The target is a polyketide cyclase from Paenibacillus.

Target sequence: MTTIQNSIWIQADRNTVFDRTNDIAGWTDLFTEYKETRVLEQGESYIRFELTTFPEPNRPSRSWTSERWLDRPNFRITARRLAPLLPFKHMNLEWLYEEQGEGTYMTWIQEFEVDPVSGLTAEQVEAHLNRTTKEQMEAVKLNIEKLRIRS

Starting minibinder: HEDEDEDDEEEMEEILEKLFDSATREIKRALRRYKENGDEEEFREELRKYFKEFFRKLEELAKKNGFDADEIFDRAIEFLFSIFANIADKKKQ

Folding the sequences together gives this model.
Amino acid sequence: MTTIQNSIWIQADRNTVFDRTNDIAGWTDLFTEYKETRVLEQGESYIRFELTTFPEPNRPSRSWTSERWLDRPNFRITARRLAPLLPFKHMNLEWLYEEQGEGTYMTWIQEFEVDPVSGLTAEQVEAHLNRTTKEQMEAVKLNIEKLRIRS
Amino acid sequence: HEDEDEDDEEEMEEILEKLFDSATREIKRALRRYKENGDEEEFREELRKYFKEFFRKLEELAKKNGFDADEIFDRAIEFLFSIFANIADKKKQ
């Protein structure tokens, strides 16, 4: 079991950051890697959805489902990857949003276990996920801040 | 240095393409066997053995050719994430 944590400060109010990062349909614009999203089930505090990535040279497109619970009063998300889980045995997420100065300190926590069929070590996956998570958080920051300025 | 960097990147892409194509073929073979006999334990063990050797080869290729190890592993891991997600879809079919 491995846990990683990454944080970024976003120059936008906490309600805006929470709303934008939980608008699943908008993830195709908010993140850089998603070609398509599909909401499968949605309630007031719950979303189950499918993500599809862009195909790249030497990286086929992939899809998986995920679900998340929204705790707006506490500005907290808990989430988990559903099917397909491979190459993970599990992948669980928690997102936290704290007011900081004139913006929001957003933290993404990922807790996972790698399935041995992958041939990967936890350390290799940890290093990779830290690098890619930082890249995506930077994209999210820039996209949220760009819209705030344009009003 | 820039011309050498471009040539190294192209060489890395060719090496990765060949390695990833081989992995894709092995996965297809393993899936055919699984669909024929339904033996999930054998399927999993076959993949585990193959990909353990795959990463050993990848590390040796990176050292031999002077490639950036982090970049090479990131590329391979993203490939593998995609391939394993697609394996799950094809097992259902």
């Amino acid at each position: 079991m491995t846990t990683i944590q990454n944080s970024i400060w976003i120059q936008a109010d906490r309600n805006t950051v929470f709303d934008r990062t939980n608008d699943i349909a908008g993830w195709t614009d908010l993140f850089t890697e998603y070609k398509e999203t599909r909401v499968l089930e949605q309630g007031e505090s719950y979303i189950r959805f499918e993500l599809t990535t862009f195909p790249e040279p030497n990286r086929p497109s992939r899809s998986w489902t995920s679900e998340r619970w929204l705790d707006r009063p506490n500005f907290r998300i808990t989430a988990r990857r559903l099917a397909p889980l491979l190459p993970f045995k599990h992948m669980n997420l928690e997102w936290l949003y704290e007011e900081q100065g004139e913006g929001t300190y957003m933290t993404w926590i990922q807790e996972f276990e790698v399935d041995p069929v992958s041939g990967l070590t936890a350390e290799q996956v940890e290093a990779h996920l830290n690098r890619t998570t930082k890249e995506q958080m930077e994209a999210v920051k820039l996209n949220i801040e760009k819209l705030r300025i344009r009003s | 240095h820039e011309d050498e960097d471009e040539d190294d990147e192209e060489e890395m892409e060719e090496i990765l393409e060949k390695l990833f194509d081989s992995a894709t073929r092995e996965i297809k073979r393993a899936l055919r066997r699984y669909k024929e006999n339904g033996d999930e334990e054998e399927f999993r063990e076959e993949l585990r053995k193959y990909f353990k050797e795959f990463f050993r080869k990848l590390e040796e290729l990176a050292k031999k050719n002077g490639f950036d190890a982090d970049e090479i592993f990131d590329r391979a891991i993203e490939f593998l994430f995609s391939i394993f997600a697609n394996i799950a879809d094809k097992k259902k079919q």

Every structure and binding outcome here comes from computation, and none has been measured.

## Mutant 1

The edits are p.Phe51Val/p.Asp74Trp/p.Phe81Lys/p.Asn86Ser. In the starting binder, our first incumbent, Phe51 grazes the target's Val117, and Asn86 hydrogen-bonds to its Ser61 backbone. Asp74 engages target His128 and Arg131, while Phe81 rests against target Arg62, Pro87, Phe88 and His128.

Our model estimates that these edits sharply diminish binding. No reliable pose emerges. Putting a positive lysine into a partly hydrophobic site beside an arginine is a plausible cause, though any of the edits could contribute.

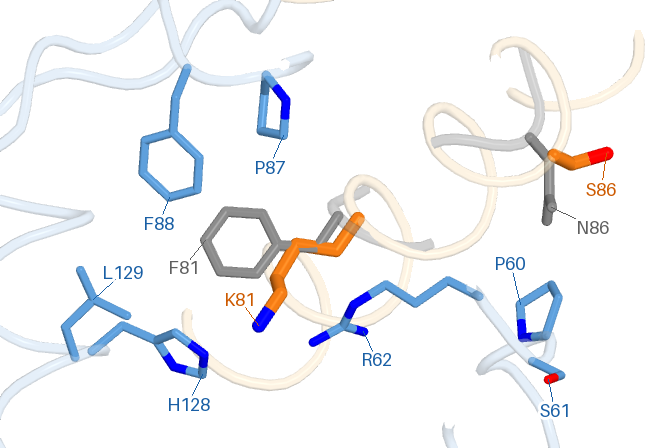
The edits p.Phe81Lys/p.Asn86Ser, laid onto the earlier pose near target Ser61, Arg62, Pro87 and Phe88, with old side chains gray, new ones orange and target residues blue. Each close-up shows one of several predicted models, with close polar atoms joined by dashes; some don't hold up in repeat predictions, and the text doesn't count them.

## Mutant 2

Next comes p.Arg44Met/p.Asp70Leu/p.Glu78Lys/p.Phe81Thr. Besides Phe81, this replaces salt-bridging residues: Arg44 pairs with the target's Asp115, Asp70 with its Arg131, and Glu78 with its Arg59 and Arg62.

With these edits, the binder likely ranks far below the incumbent. The model cannot place it with confidence. Reversing a charge beside target arginines and shrinking an aromatic side chain both look costly, but their effects cannot be separated.

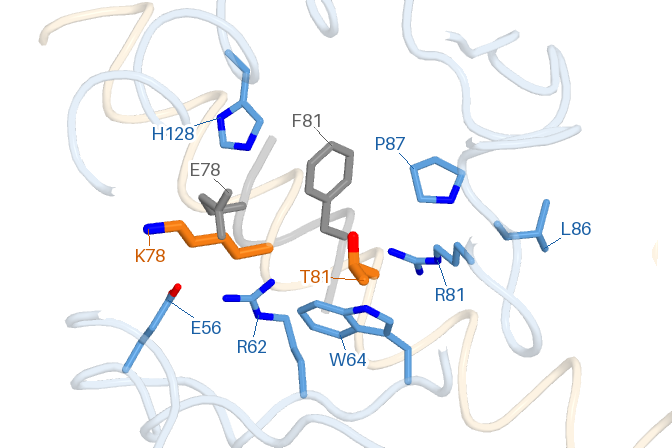
The edits p.Glu78Lys/p.Phe81Thr, with target Arg62, Pro87 and His128.

## Mutant 3

This mutant carries p.Phe20Trp/p.Phe51Leu/p.Phe84Tyr/p.Asn86Ser. Phe20 leans on the target's Asn58, and Phe84 sits among its Leu86, Pro87, Val117 and Ser118. Phe51 and Asn86 still have their starting contacts.

The predicted hold on the target is looser. Trp20 keeps the old contact, Leu51 meets target Gly119, and Tyr84 hydrogen-bonds to the target's Ser118 backbone. However, Tyr84 leaves Val117, Ser86 loses its partner, and the binder's Arg44 salt bridge disappears. The new hydrogen bond apparently cannot cover the losses.

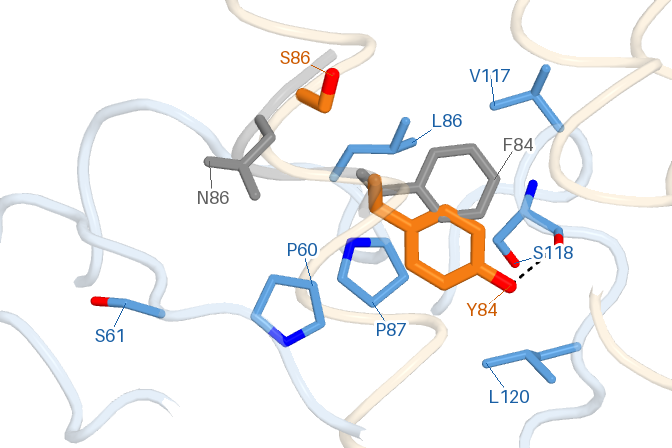
The edits p.Phe84Tyr/p.Asn86Ser, with target Ser61, Leu86, Pro87, Val117 and Ser118.

## Mutant 4

The edits p.Arg75His/p.Glu78His/p.Ser82Gln/p.Ala85Ser all lie on the binder's third helix. Arg75 brushes the target's Asn58, while Glu78, Ser82 and Ala85 all touch its Arg62. Ser82 also hydrogen-bonds to the backbone of target Pro60.

These edits are expected to lower affinity greatly. His78 forms no salt bridges, Gln82 merely rests on target Pro60, and His75 and Ser85 make only glancing contact. The likely problem is the loss of polar partners for the target's Arg59 and Arg62.

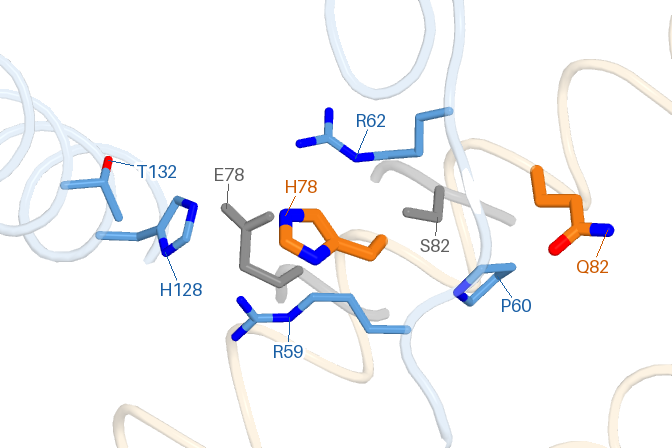
The edits p.Glu78His/p.Ser82Gln, with target Arg59, Pro60, Arg62 and His128.

## Mutant 5

The single edit p.Ala85Glu replaces a small side chain lying against the target's Arg62.

Our model estimates that it diminishes binding. Glu85 does form salt bridges with target Arg62 and Arg81. But the binder's Ser82 loses its hydrogen bonds, and its Phe81 loses contact with target His128. An attractive charge pair may cost more than it earns when it disturbs its neighbors.

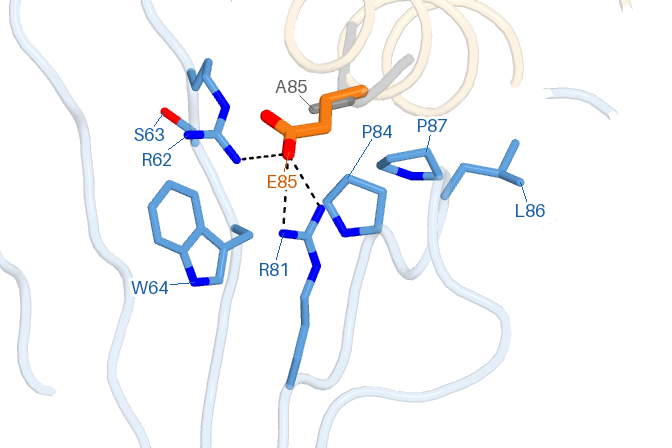
The edit p.Ala85Glu, with target Arg62, Arg81 and Pro84.

## Mutant 6

Here we have p.Glu17His/p.Asp70Glu/p.Phe81Tyr/p.Ser82Tyr. Glu17 only skims the target's Asn58, and Asp70 pairs with its Arg131. Phe81 and Ser82 sit together by target Arg62.

With these edits, the binder likely falls below the incumbent. His17 gains a hydrogen bond to target Asn58, and Glu70 preserves the salt bridge. Tyr81, though, loses target Phe88 and His128, and Tyr82 lacks the serine's hydrogen bonds. The tyrosines may be too bulky or poorly oriented for this spot.

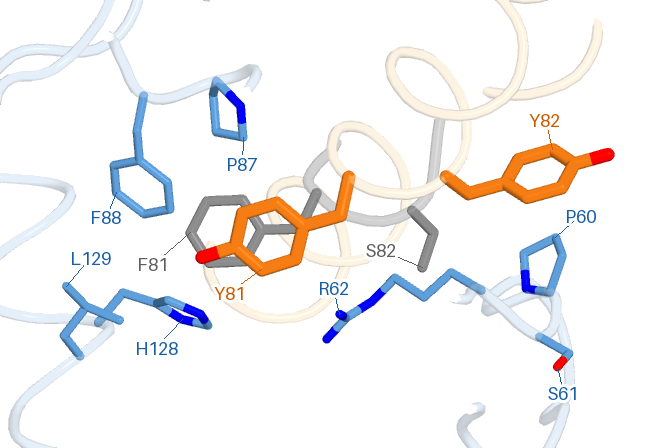
The edits p.Phe81Tyr/p.Ser82Tyr, with target Pro60, Arg62, Pro87 and Phe88.

## Mutant 7

The edit p.Arg44Lys swaps one positive residue for another. Arg44 bridges to the target's Asp115 and lies against its Val117.

The modelled grip becomes looser. Lys44 still touches target Val117 but makes no salt bridge, and the binder's Phe84 slips off that valine. Charge alone seems insufficient: arginine's reach and broad, hydrogen-bonding tip probably matter.

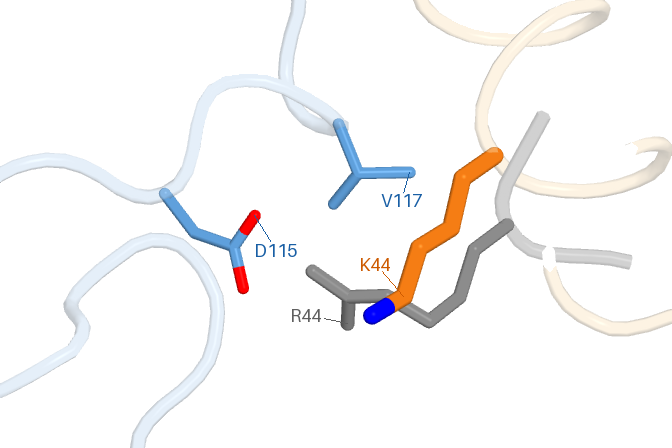
The edit p.Arg44Lys, with target Asp115 and Val117.

## Mutant 8

With p.Leu80Ile, a third-helix side chain changes shape but not size. Leu80 makes only faint contact with the target's Ser118 and Leu120.

This edit is expected to raise affinity. Ile80 settles against target Leu120, while the binder's Phe51 gains contact with target Ser118 and its Phe81 with target Leu129. Branching closer to the backbone seems to fill this hydrophobic patch more snugly. This mutant becomes the incumbent.

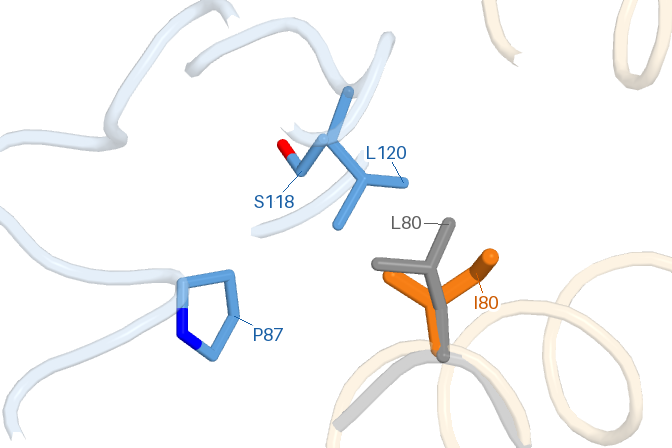
The edit p.Leu80Ile, with target Pro87, Ser118 and Leu120.

## Mutant 9

On the first helix, p.Leu16Thr replaces a leucine that just brushes the target's Asn58.

Our model estimates that this weakens binding. Thr16 is just as peripheral, but the binder's Glu13 loses its hydrogen bond to target Asn58, and its Phe81 loses target Leu129. The effect looks indirect, perhaps because threonine supports a helix less well than leucine.

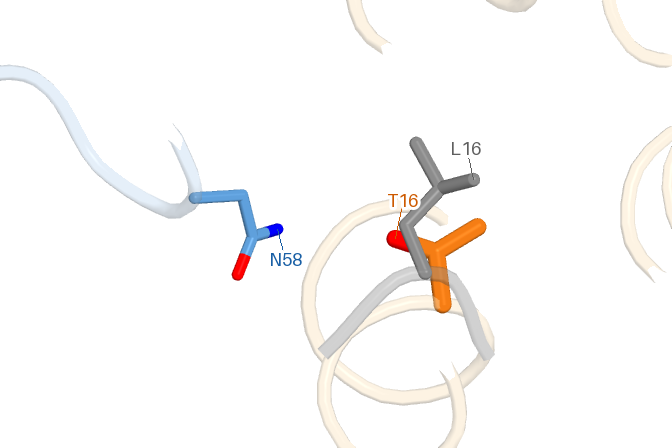
The edit p.Leu16Thr, with target Asn58.

## Mutant 10

The edit p.Asp70Asn removes the charge from a residue salt-bridged to the target's Arg131.

With it, the binder likely ranks alongside the incumbent, which stays. Asn70 still lies against the arginine, without the bridge. That bridge may be dispensable because the binder's Asp74 also pairs with target Arg131.

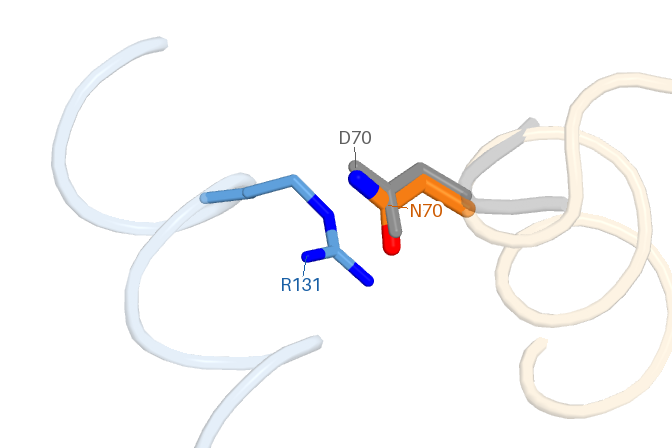
The edit p.Asp70Asn, with target Arg131.

## Mutant 11

This mutant combines p.Glu13Asn/p.Glu17Gln/p.Phe55Met/p.Ala85Glu. Glu13 hydrogen-bonds to the target's Asn58, which Glu17 skims. Phe55 covers target Gly119 and Leu120, and Ala85 now only grazes target Arg62 and its surroundings.

The predicted hold is tighter, making this the new incumbent. The Asn13 backbone and Gln17 both hydrogen-bond to target Asn58, Met55 keeps target Leu120, and Glu85 bridges to target Arg62 and Arg81. The binder's Arg48 gains a backbone-to-backbone hydrogen bond with target Val117, although its Glu78 gives up the bridge to Arg62.

Glu85 hurt the prediction on its own in the starting design, so its value may depend on these companions or on Ile80. No single edit can take the credit.

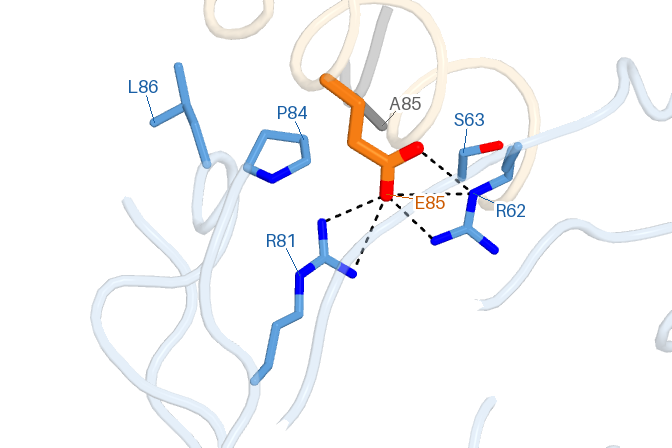
The edit p.Ala85Glu, with target Arg62, Arg81 and Pro84.

## Mutant 12

The edits are p.Gln17Leu/p.Ser82Tyr/p.Glu85Val/p.Ala88Arg. Gln17 bonds to the target's Asn58, Ser82 touches its Arg62, and Glu85 pairs with its Arg62 and Arg81. Ala88 sits loosely near target Pro84.

Together they are expected to lower affinity. Tyr82 rests on target Pro60 and Arg62, but Leu17 and Arg88 find no lasting partner, and Val85 hardly reaches the target. Trading polar partners for hydrophobic side chains probably costs more than the binder's Glu78 recovers by rejoining target Arg62 and His128.

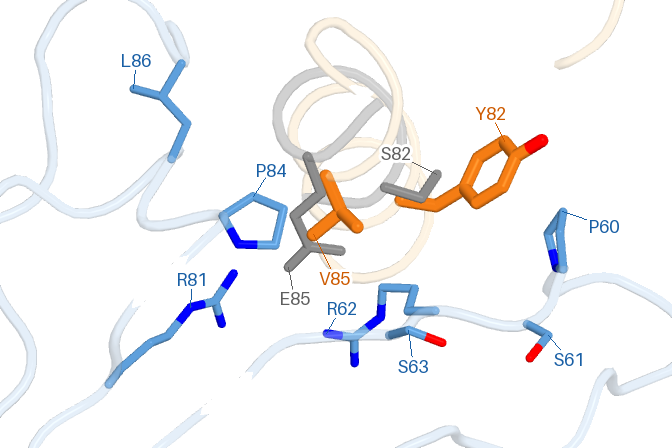
The edits p.Ser82Tyr/p.Glu85Val, with target Pro60, Arg62, Arg81 and Pro84.

## Mutant 13

The edit p.Arg75Asp reverses a charge. In the incumbent, Arg75 hydrogen-bonds to the target's Asn58 and Pro57 backbone, but sits close to its similarly charged Arg59.

Our model estimates that binding is essentially unchanged, so the incumbent stays. Asp75 bridges to target Arg59 but drops the old hydrogen bonds, while the binder's Glu78 switches from Arg59 to Arg62. The gains and losses appear to cancel.

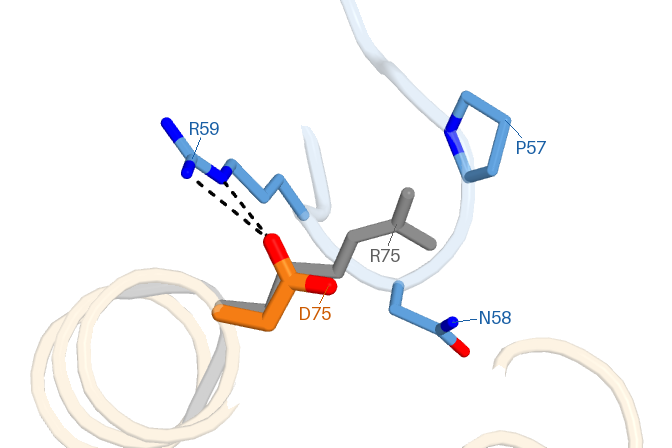
The edit p.Arg75Asp, with target Pro57, Asn58 and Arg59.

## Mutant 14

The edit p.Arg48Glu reverses a charge on the second helix. Arg48 lies along the target's Pro116 and Val117, with a backbone hydrogen bond to the latter.

The binder likely ranks level with the incumbent, and the edit is not kept. Glu48 preserves all these contacts, suggesting that this position works through its backbone and the carbon stem of its side chain, whatever the charge.

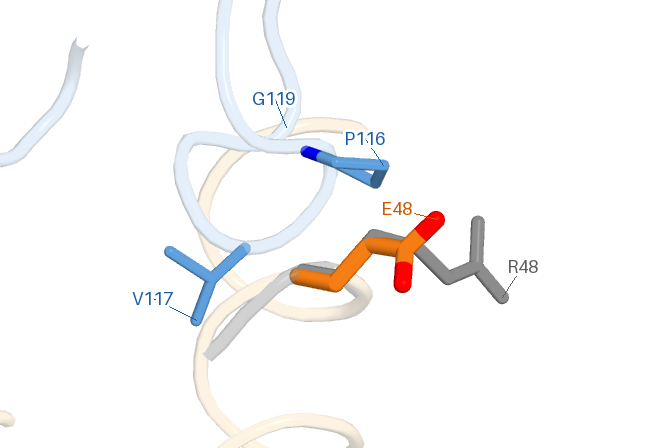
The edit p.Arg48Glu, with target Pro116, Val117 and Gly119.

## Mutant 15

Next is p.Phe20Ile/p.Asp70Phe/p.Glu71Arg/p.Phe81Trp. Phe20 touches the target's Asn58, Asp70 pairs with its Arg131, and Glu71 skims its Arg59. Phe81 now nestles among target Arg62, Pro87, Phe88 and Leu120.

The computed hold is much looser. Ile20 and Phe70 stay against their partners, though the salt bridge goes, and Arg71 makes no lasting contact. Trp81 leaves target Leu120 and reaches Val125, His128 and Leu129, while the binder's Arg48 loses its backbone bond. The contacts do not readily explain so large a drop, though the larger ring may shift the fit.

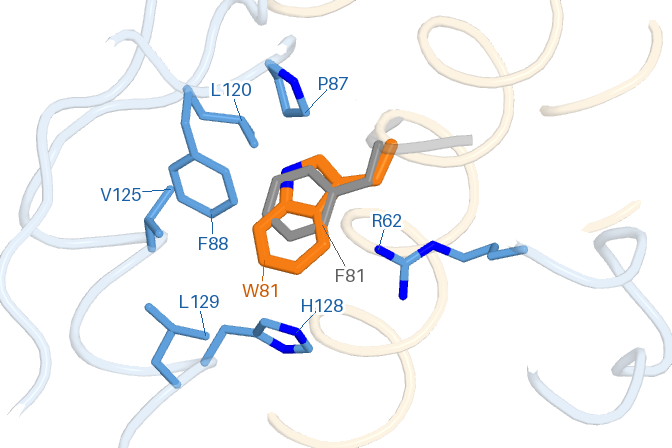
The edit p.Phe81Trp, with target Arg62, Pro87, Phe88, Val125, His128 and Leu129.

## Mutant 16

This mutant carries p.Ala30Val/p.Tyr50His/p.Arg75Lys/p.Glu85Gln. Ala30 and Tyr50 have no regular contact with the target. Arg75 bonds to its Pro57 and Asn58, and Glu85 to its Arg62 and Arg81.

These edits are expected to reduce affinity. Lys75 only grazes target Asn58, and Gln85 exchanges its salt bridges for a hydrogen bond to the target's Ser63 backbone. The lost charge pairs may be responsible, but Val30 and His50, still away from the target, could also disturb the binder's fold.

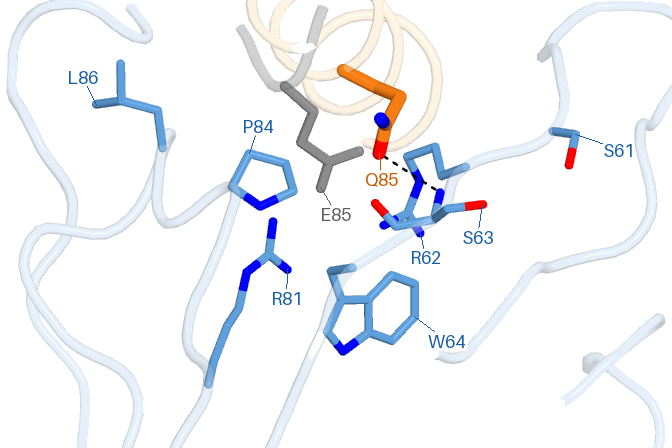
The edit p.Glu85Gln, with target Arg62, Ser63 and Arg81.

## Mutant 17

The edits are p.Glu71Gln/p.Phe81Val/p.Phe84Gln/p.Lys92Arg. Glu71 and Lys92 make marginal contact, near the target's Arg59 and Arg62 respectively. Phe81 and Phe84 both press on its Pro87 and the residues around it.

Our model estimates that binding falls steeply, and the binder adopts a different pose. Val81 just brushes target Arg62, Gln84 keeps only target Leu86, and Gln71 and Arg92 lose touch. Removing both rings probably strips out the hydrophobic anchor that positions the helix.

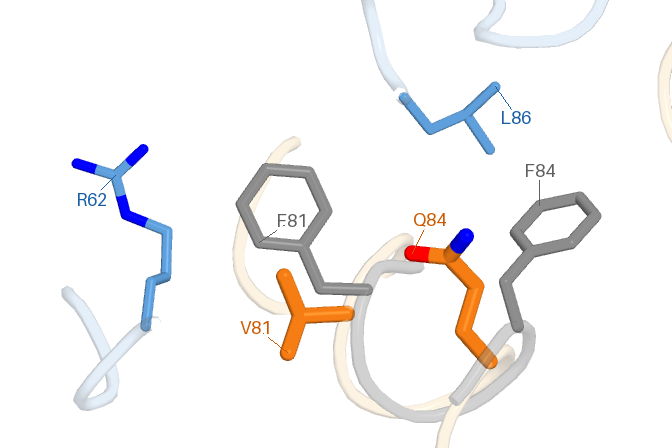
The edits p.Phe81Val/p.Phe84Gln, with target Arg62 and Leu86 and the old binder laid onto the new pose.

## Mutant 18

Here the edits are p.Phe20Tyr/p.Asp74Pro/p.Phe84Gln/p.Lys92Gly. Phe20 touches the target's Asn58, Asp74 engages its His128 and Arg131, Phe84 spans its Leu86, Pro87, Val117 and Ser118, and Lys92 skims its Arg62.

With these edits, the binder likely ranks far below the incumbent. Tyr20 keeps its contact and Gly92 has none. Pro74 loses the hydrogen bond and salt bridge, and proline may distort the helix. Gln84 bonds to the target's Ser118 backbone but abandons Pro87 and Val117, probably a poor trade.

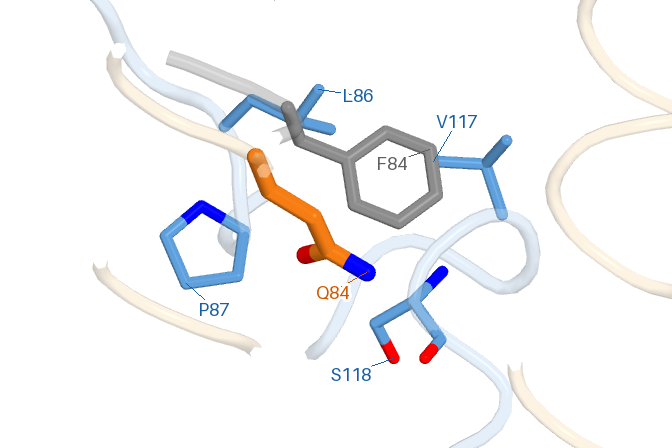
The edit p.Phe84Gln, with target Leu86, Pro87, Val117 and Ser118.

## What this target wants

The best design is mutant 11, which carries p.Glu13Asn/p.Glu17Gln/p.Phe55Met/p.Leu80Ile/p.Ala85Glu relative to the start. It has a confidently modelled interface and is predicted to bind better than the starting design.

Final sequence: HEDEDEDDEEEMNEILQKLFDSATREIKRALRRYKENGDEEEFREELRKYFKEFMRKLEELAKKNGFDADEIFDRAIEFIFSIFENIADKKKQ

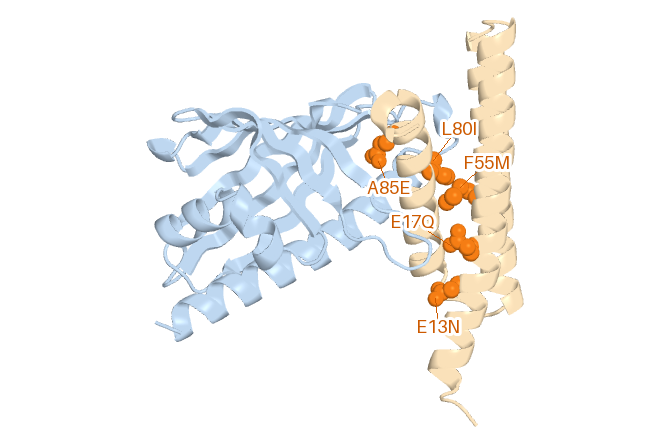
The final complex, with the target pale blue, the binder pale orange and side chains that differ from the start as orange spheres.

The predictions favor a hydrophobic center on the binder's third helix. Phe81 and Phe84 cover the target's Pro87 and its neighbors, while the binder's Ile77, Ile80 and Met55 gather on target Leu120. Every mutant replacing either phenylalanine fares worse, though always with other edits present. The preference for isoleucine over leucine at binder position 80 is shown in isolation.

Around that center, they favor acidic side chains facing the target's arginines: Asp74 for Arg131, Glu78 for Arg59 and, in the right setting, Glu85 for Arg62 and Arg81. The binder also does better with arginine than lysine at position 44, opposite target Asp115, and with leucine than threonine at position 16. Its Asn13 and Gln17 supply hydrogen bonds to target Asn58. Binder positions 48, 70 and 75 each tolerate the charge change tested there alone.

The predictions argue against resizing the central rings or making them polar, putting bulky residues at binder position 82, stripping the acid from position 78, and placing proline in the third helix, although these warnings all come from combined edits. A new salt bridge or hydrogen bond is best judged together with the contacts it displaces.